# Fitting a nanobody to a helical site on an HxlR-type protein

This site asks a binder to cover a largely nonpolar helical surface while accommodating the charged and polar groups around it. The target is an HTH hxlR-type domain-containing protein from Bacilli.

Target sequence: MQMIQGKWKIMIMFKLNEPGQHRFGELERHIQDVSHKTLTNQLRQLEDDGLIARHDFQTAEPHVEYELTDNGKSIMPVLDAICDWGDTHVDPKLIDRSLCDE

Starting nanobody (VHH): EVQLVESGGGLVQPGGSLRLSCAASGYTFSINIMGWYRQAPGKGREFVAAIFWDGSTLYADSVKGRFTISRDNSKNTVYLQMNSLRAEDTAVYYCAAFILSSDKLVYWGQGTQVTVSS

Predicted complex (target, then binder):
Amino acid sequence: MQMIQGKWKIMIMFKLNEPGQHRFGELERHIQDVSHKTLTNQLRQLEDDGLIARHDFQTAEPHVEYELTDNGKSIMPVLDAICDWGDTHVDPKLIDRSLCDE
Amino acid sequence: EVQLVESGGGLVQPGGSLRLSCAASGYTFSINIMGWYRQAPGKGREFVAAIFWDGSTLYADSVKGRFTISRDNSKNTVYLQMNSLRAEDTAVYYCAAFILSSDKLVYWGQGTQVTVSS
Repeated sequence: MQMIQGKWKIMIMFKLNEPGQHRFGELERHIQDVSHKTLTNQLRQLEDDGLIARHDFQTAEPHVEYELTDNGKSIMPVLDAICDWGDTHVDPKLIDRSLCDE
Repeated sequence: EVQLVESGGGLVQPGGSLRLSCAASGYTFSINIMGWYRQAPGKGREFVAAIFWDGSTLYADSVKGRFTISRDNSKNTVYLQMNSLRAEDTAVYYCAAFILSSDKLVYWGQGTQVTVSS
């Protein structure tokens, strides 16, 4: 069974698909074991791919939020289906079930 | 590099049919999911259909019963048979690939125009 690469990106996409405002710290706390550097790089790549948008609110204190773009929202049905596939075909040690349930 | 080339778009009357094709190249080892998306002027990109490596399929509610996705693994090509076309199906249709061994979540083709008009 091939390992699914991009697990951090999938977790980010699912978290951003939840209602509400999403700041970096919230994502970092939600995604178990992700480093600050890794999360920064993953968010940058998702933005470059047009799947998420980064909003820098011009306040006295730094305030950055992330959200799915329309393109990002459009791929969520396939990501949901990948998780359903993983539950039925892949050794649980190879896929963190929290990737899909949270 | 992954390349997706769509074909088969055109002008068709309401109630008509078209078959879209997407030839994929540039990858040799992966589990992949192929799909079709569409984007009407002034709107966001919308999921249409996907087909998994095991042959299972997924359809948007708006196209169920009218559109059929299929694949020919020997040609690395995915098809979208569109029947009973309606004006609201008018859009640019994009082929998409979700190559699970890749770091990138999705690859897009350049699109093919489908216009349903009297």

All structures here are modeled, so every effect on binding is a prediction and not a measurement. Numbering is sequential along each chain and follows no antibody scheme.

At the start, binder Ile33, Phe47, Phe52, Trp53, Leu58 and Phe98 cover the target helix from Ile75 to Trp85. CDR3 also reaches target Gln5, Lys9, Ile10, Met13, Asp49 and Leu51. Each variant is made from and compared with the reference, the best design so far.

## 1. L100F+L105N

L100F+L105N ranks far lower than the starting design. In the reference, binder Leu100 touches target Ile82, while Leu105 nestles among target Lys9, Ile10, Met13, Leu51 and Ile75. A polar amide may suit that greasy patch poorly, but the variant yields no reliable pose to test the idea.

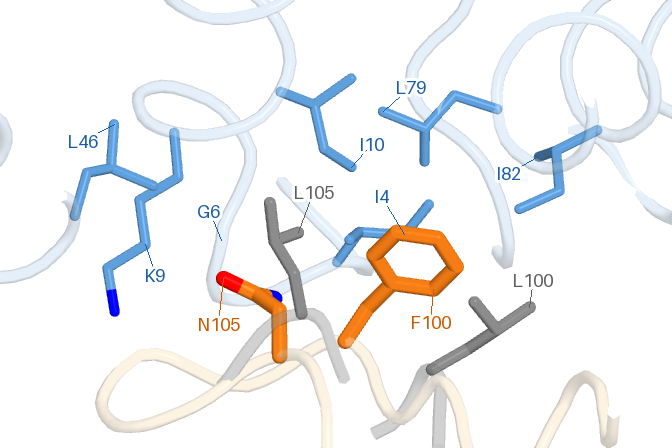
L100F+L105N, with old side chains in gray, new ones in orange and target residues, including Lys9, Ile10 and Ile82, in blue. In every panel, a dashed line is a polar contact in that particular model; the discussion ignores those that don't recur across predictions.

## 2. F98W+D103L

F98W+D103L is predicted to be strongly deleterious. Leucine cannot keep the salt bridge from binder Asp103 to target Lys9, and tryptophan may crowd the space Phe98 fills against target Ile75 and Val78. The modeled complex is too uncertain to confirm either explanation.

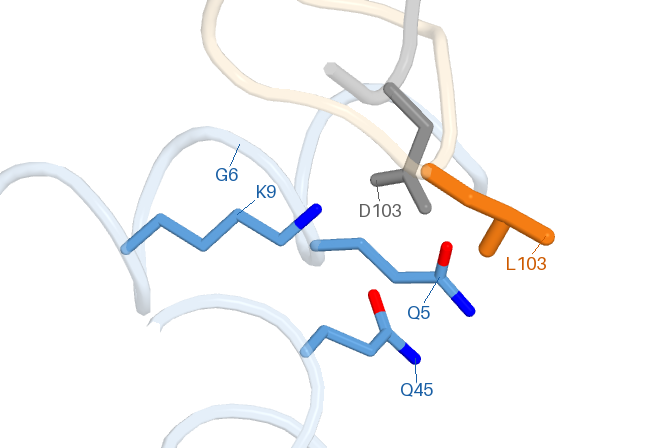
D103L beside target Gln5, Gly6 and Lys9.

## 3. F52L+S56N+S101Q

The prediction for F52L+S56N+S101Q is neutral, and the reference stays. Binder Leu52 loses the ring's packing against target Ala81 and Ile82, Gln101 gives up a backbone hydrogen bond to target Gln5, and position 56 still has no lasting contact. Those losses appear tolerable.

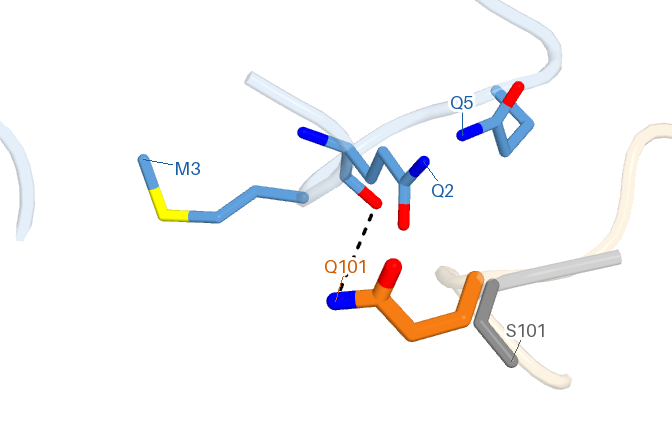
S101Q near target Gln2, Met3 and Gln5.

## 4. F29L+L58P

With F29L+L58P, the design ranks lower. Neither residue at binder position 29 engages the target steadily, while Pro58 loses leucine's contact with target Pro77. Proline may also disturb the backbone, and Phe29 may help support CDR1.

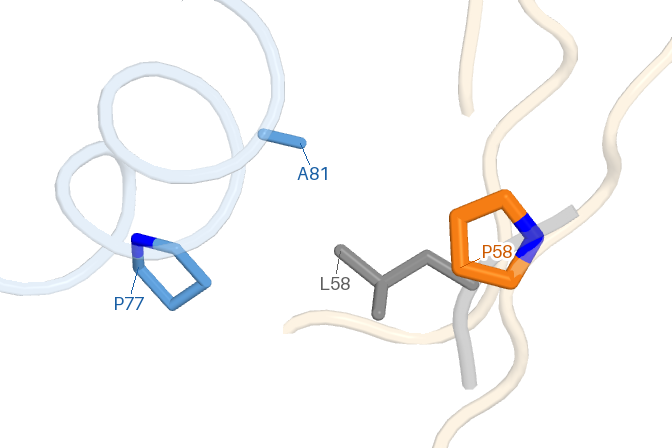
L58P beside target Pro77 and Ala81.

## 5. I33A+W53A

I33A+W53A is predicted to be beneficial and becomes the reference. Binder Ala33 only grazes target Val78 and Ile82, where isoleucine packs, and Ala53 gives up the contact with target Trp85.

Elsewhere, binder Phe52 gains target Val78, Phe98 gains target Leu79, and Leu100 gains target Ile10, although some contacts go, including the backbone hydrogen bond from Leu100 to target Gln5. Removing bulk may let the nanobody settle differently against the helices, but neither replacement can be credited alone.

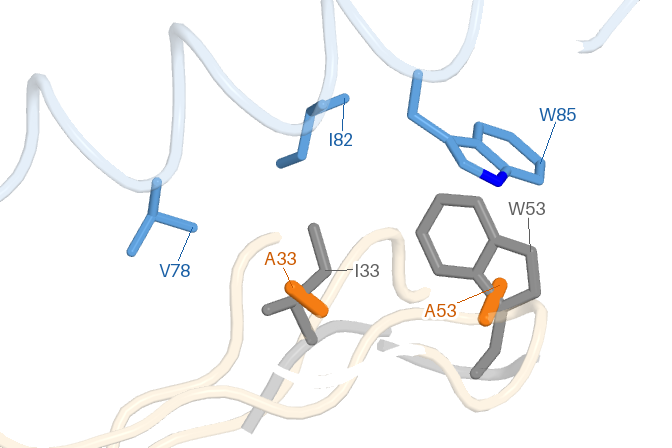
I33A+W53A facing target Val78, Ile82 and Trp85.

## 6. S56I+V106I

S56I+V106I ranks far below the new reference. Before and after, binder position 56 brushes target Trp85 and position 106 rests on target Ile75. These contacts do not explain the drop.

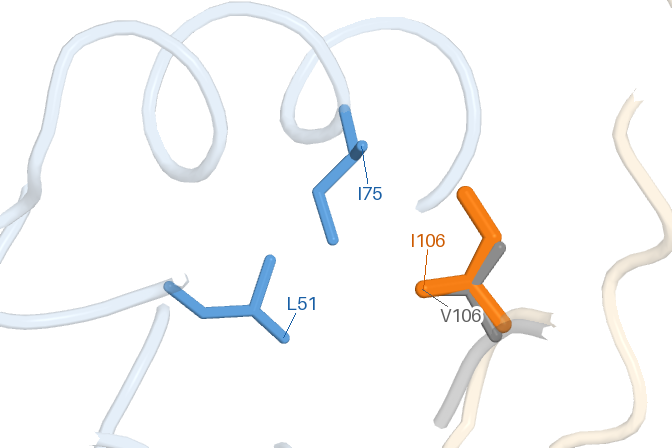
V106I beside target Leu51 and Ile75.

## 7. F98L+L100I

F98L+L100I is predicted to be neutral and is not kept. Binder Leu98 retains target Leu79 but trades Ile75 and Val78 for Ile82, while Ile100 still meets target Ile10 and Ile82. New packing elsewhere on target Asn71 and Pro77 may offset the losses.

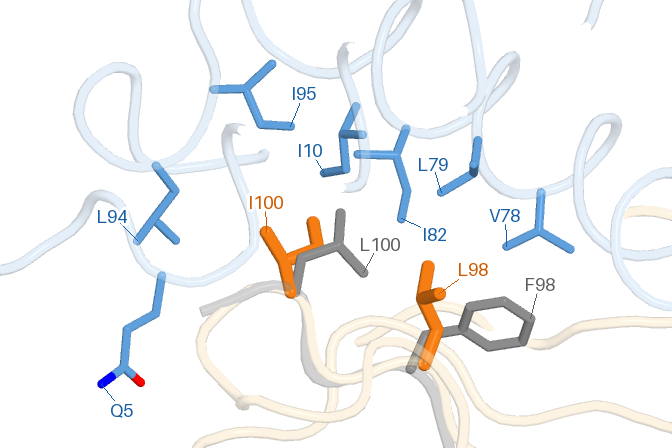
F98L+L100I among target Ile10, Val78, Leu79 and Ile82.

## 8. F52L+F98L+L105A

The variant F52L+F98L+L105A ranks far lower. Binder Leu52 keeps only target Ala81, Leu98 keeps only target Val78, and Ala105 loses target Met13 and scarcely reaches Lys9. Both new leucines occur in neutral variants, which points to Ala105 or to the combined loss of nonpolar volume.

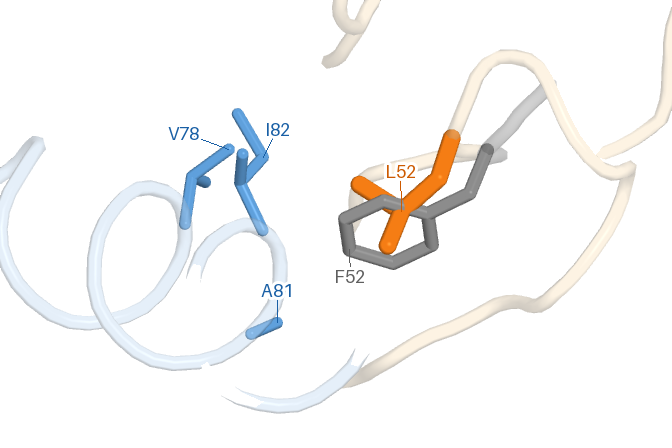
F52L facing target Val78, Ala81 and Ile82.

## 9. F52L+F98M+S101Q

F52L+F98M+S101Q ranks higher, and all three replacements carry forward. Binder Met98 lies across target Val78, Leu79 and Ile82, whereas Phe98 covers target Ile75, Val78 and Leu79. Binder Leu52 releases target Val78, which binder Ala50 and Leu58 pick up, and position 101 loses its faint contacts.

Flexible methionine may follow the helix better than a rigid ring. The other two replacements appear in neutral variant 3, but on a different background, so Met98 is not isolated as the cause.

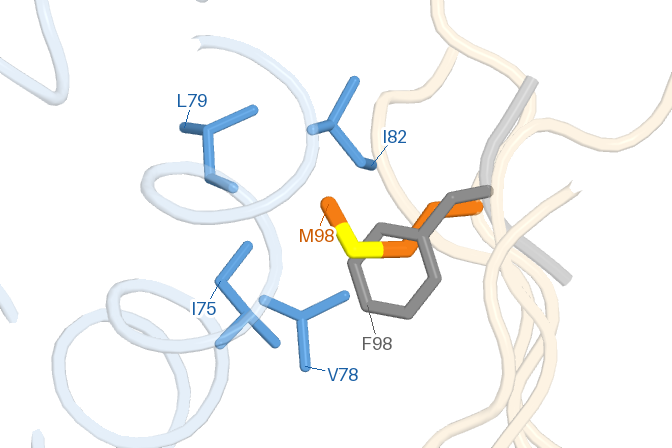
F98M against target Ile75, Val78, Leu79 and Ile82.

## 10. D54M+Q101S+S102Q

D54M+Q101S+S102Q is predicted to be deleterious. In the new reference, binder Asp54 both touches and hydrogen bonds to target Trp85, whereas methionine keeps only the packing. Binder Ser101 and Gln102 make just glancing contacts, so the missing bond is a plausible cost.

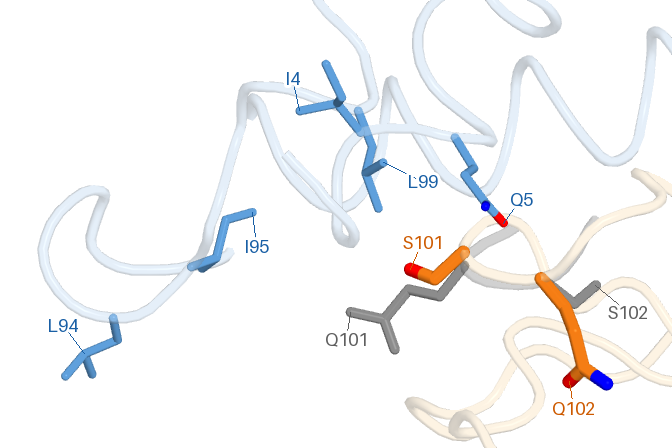
Q101S+S102Q near target Gln5, Ile95 and Leu99.

## 11. S102A+L105Y

S102A+L105Y ranks below the reference. Binder Ala102 loses light contact with target Gln5 and Gly6. Tyr105 gains hydrogen bonds to the target backbone at Gly6 and Ile10, but abandons leucine's packing against target Met13 and Leu51. The added bonds may not repay that loss.

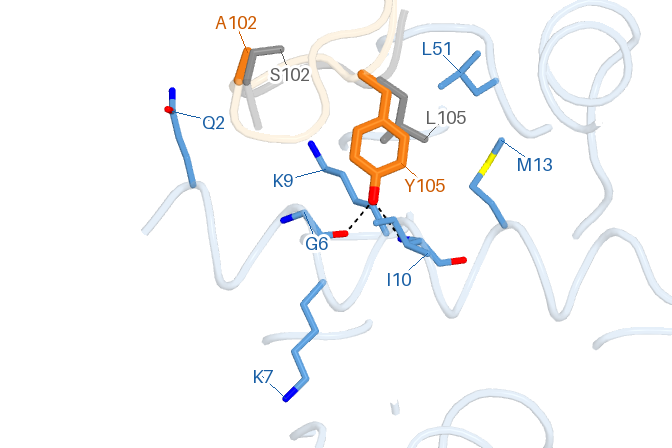
S102A+L105Y around target Gly6, Lys9, Ile10 and Met13.

## 12. D54E+S102Y+L105I

A strongly deleterious effect is predicted for D54E+S102Y+L105I. Binder Ile105 keeps leucine's partners, and position 102 remains peripheral. Glu54, however, loses both the bond and the packing with target Trp85, suggesting that negative charge alone cannot stand in for aspartate's shorter reach.

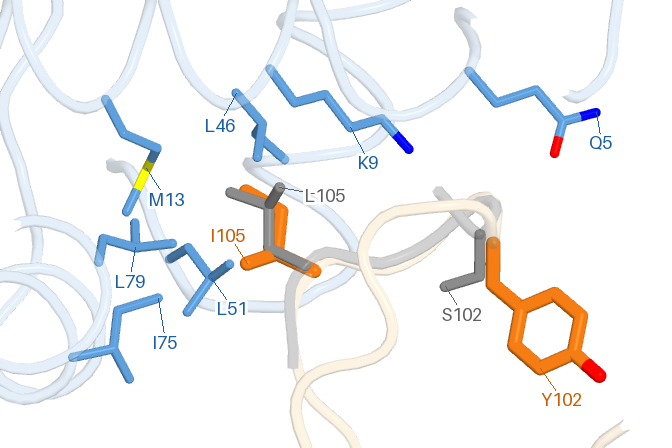
S102Y+L105I near target Gln5, Lys9, Met13 and Leu51.

## 13. L58F+Q101R+L105D

L58F+Q101R+L105D ranks far lower. Aspartate puts a charge where binder Leu105 meets target Met13 and Leu51, and burying it would probably be costly despite nearby target Lys9. Phe58 enlarges a binder side chain already resting on target Pro77 and Val78, while Arg101 replaces one with no steady partner. No dependable pose emerges, so the cause stays uncertain.

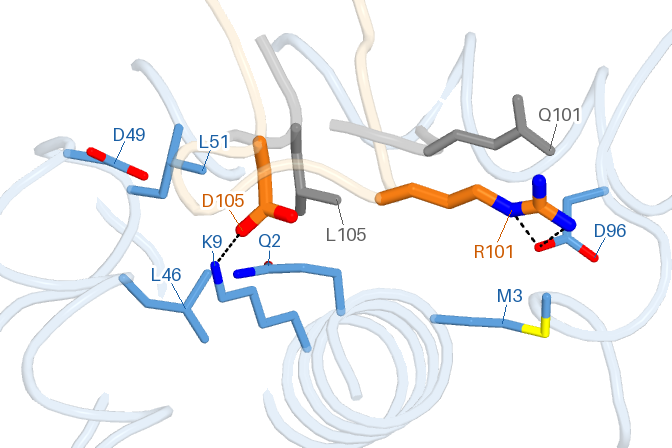
Q101R+L105D with target Gln2, Lys9, Asp49 and Leu51.

## 14. L58M+D103E

L58M+D103E is predicted to be neutral, leaving the reference in place. Binder Met58 adds target Ala81 to Pro77 and Val78, though packing on target Ile82 and Met13 thins elsewhere. Glu103 preserves both the charge and the backbone hydrogen bond to target Lys9, which may explain its tolerance.

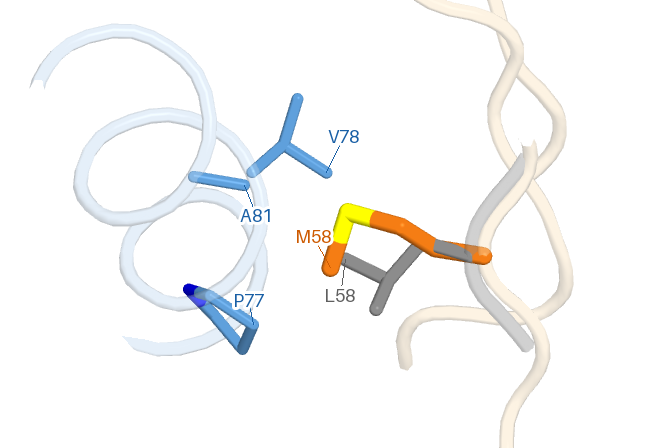
L58M over target Pro77, Val78 and Ala81.

## 15. D54I+S102Y

The pair D54I+S102Y ranks lower. Binder Ile54 touches target Trp85 and Leu94, but its side chain cannot hydrogen bond, and Tyr102 merely skims target Gly6. As in variant 10, nonpolar contact seems a poor substitute for aspartate's bond, although position 102 changes in both.

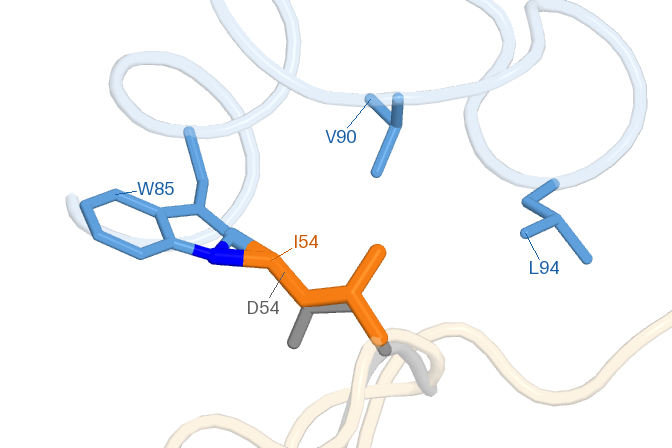
D54I beside target Trp85, Val90 and Leu94.

## 16. N32S+D54I+M98L

N32S+D54I+M98L is predicted to be strongly deleterious. Binder Ile54 again lacks the bond to target Trp85. Leu98 keeps target Val78 and Leu79 but misses Ile82, with which binder position 32 also loses its slight contact. These losses along one helix may add up.

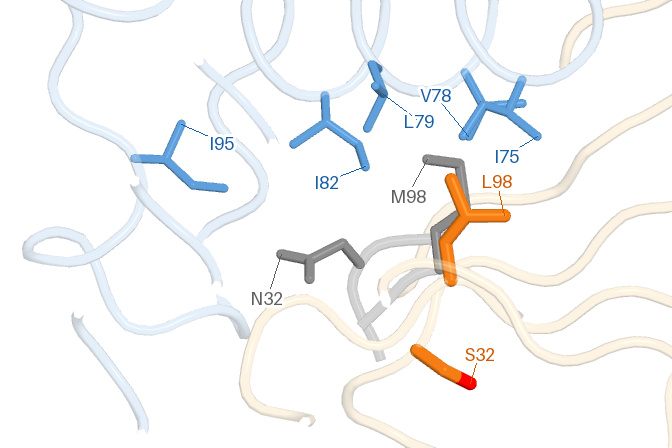
N32S+M98L near target Val78, Leu79 and Ile82.

## 17. N32V+D54S+L58M

With N32V+D54S+L58M, the design ranks far lower. Binder Val32 gains packing on target Ile82, but Leu100 loses target Leu79 and Ile82, and Ser54 touches target Trp85 without bonding to it. Met58 repeats its contacts from neutral variant 14, so suspicion falls on the other two replacements.

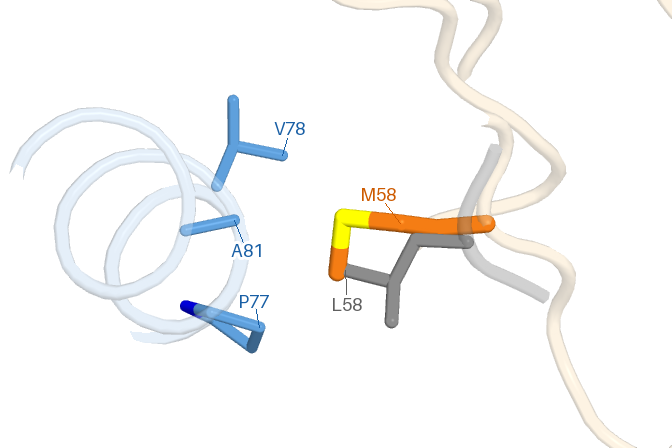
L58M alongside target Pro77, Val78 and Ala81.

## 18. L52I+S102R+K104R

L52I+S102R+K104R ranks far below the reference. Binder Ile52 retains target Ala81 and Ile82, Arg102 hardly meets the target, and Arg104 adds a salt bridge to target Asp49. Packing elsewhere on target Asn71, Val78 and Leu79 recedes, which may outweigh the new ion pair.

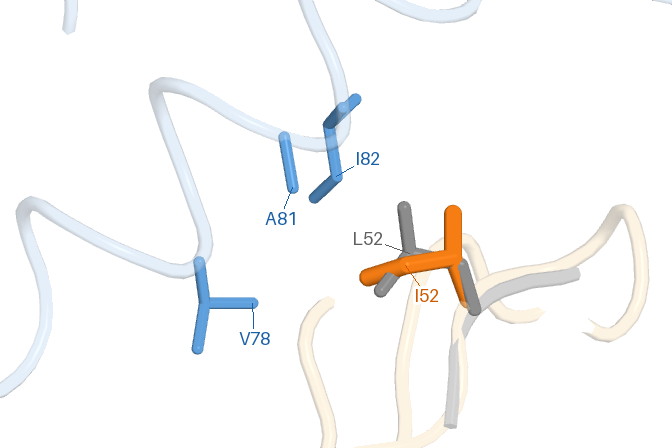
L52I facing target Val78, Ala81 and Ile82.

## The best design and what the target favors

The best design is variant 9, carrying I33A+F52L+W53A+F98M+S101Q. It ranks far higher than the start, and its interface is predicted with confidence.

Final sequence: EVQLVESGGGLVQPGGSLRLSCAASGYTFSINAMGWYRQAPGKGREFVAAILADGSTLYADSVKGRFTISRDNSKNTVYLQMNSLRAEDTAVYYCAAMILQSDKLVYWGQGTQVTVSS

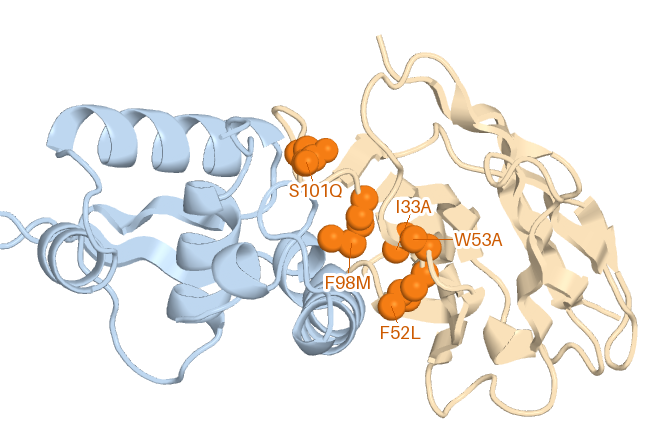
The final complex, with the target in pale blue, the binder in pale orange and side chains that differ from the start as orange spheres.

The predictions favor moderately sized nonpolar side chains over target Val78, Leu79, Ala81 and Ile82. Binder Leu52, Leu58, Met98 and Leu100 supply them, with alanines at 33 and 53 perhaps making room. Binder Tyr37, Phe47, Val106 and Trp108 complete the cover of target Ile75 and Val78.

On either side, the predictions favor binder Asp54 for its hydrogen bond to target Trp85, and Leu105 against target Lys9, Met13 and Leu51. Every variant replacing either, or the small binder Ser102, ranks lower, though always with other replacements present. Near target Lys9, binder position 103 appears to accept either acidic residue.

The models argue against proline at binder position 58, bulk at 102, and polar, tiny or aromatic residues at 105. They also discourage trading nonpolar packing for an extra hydrogen bond or salt bridge.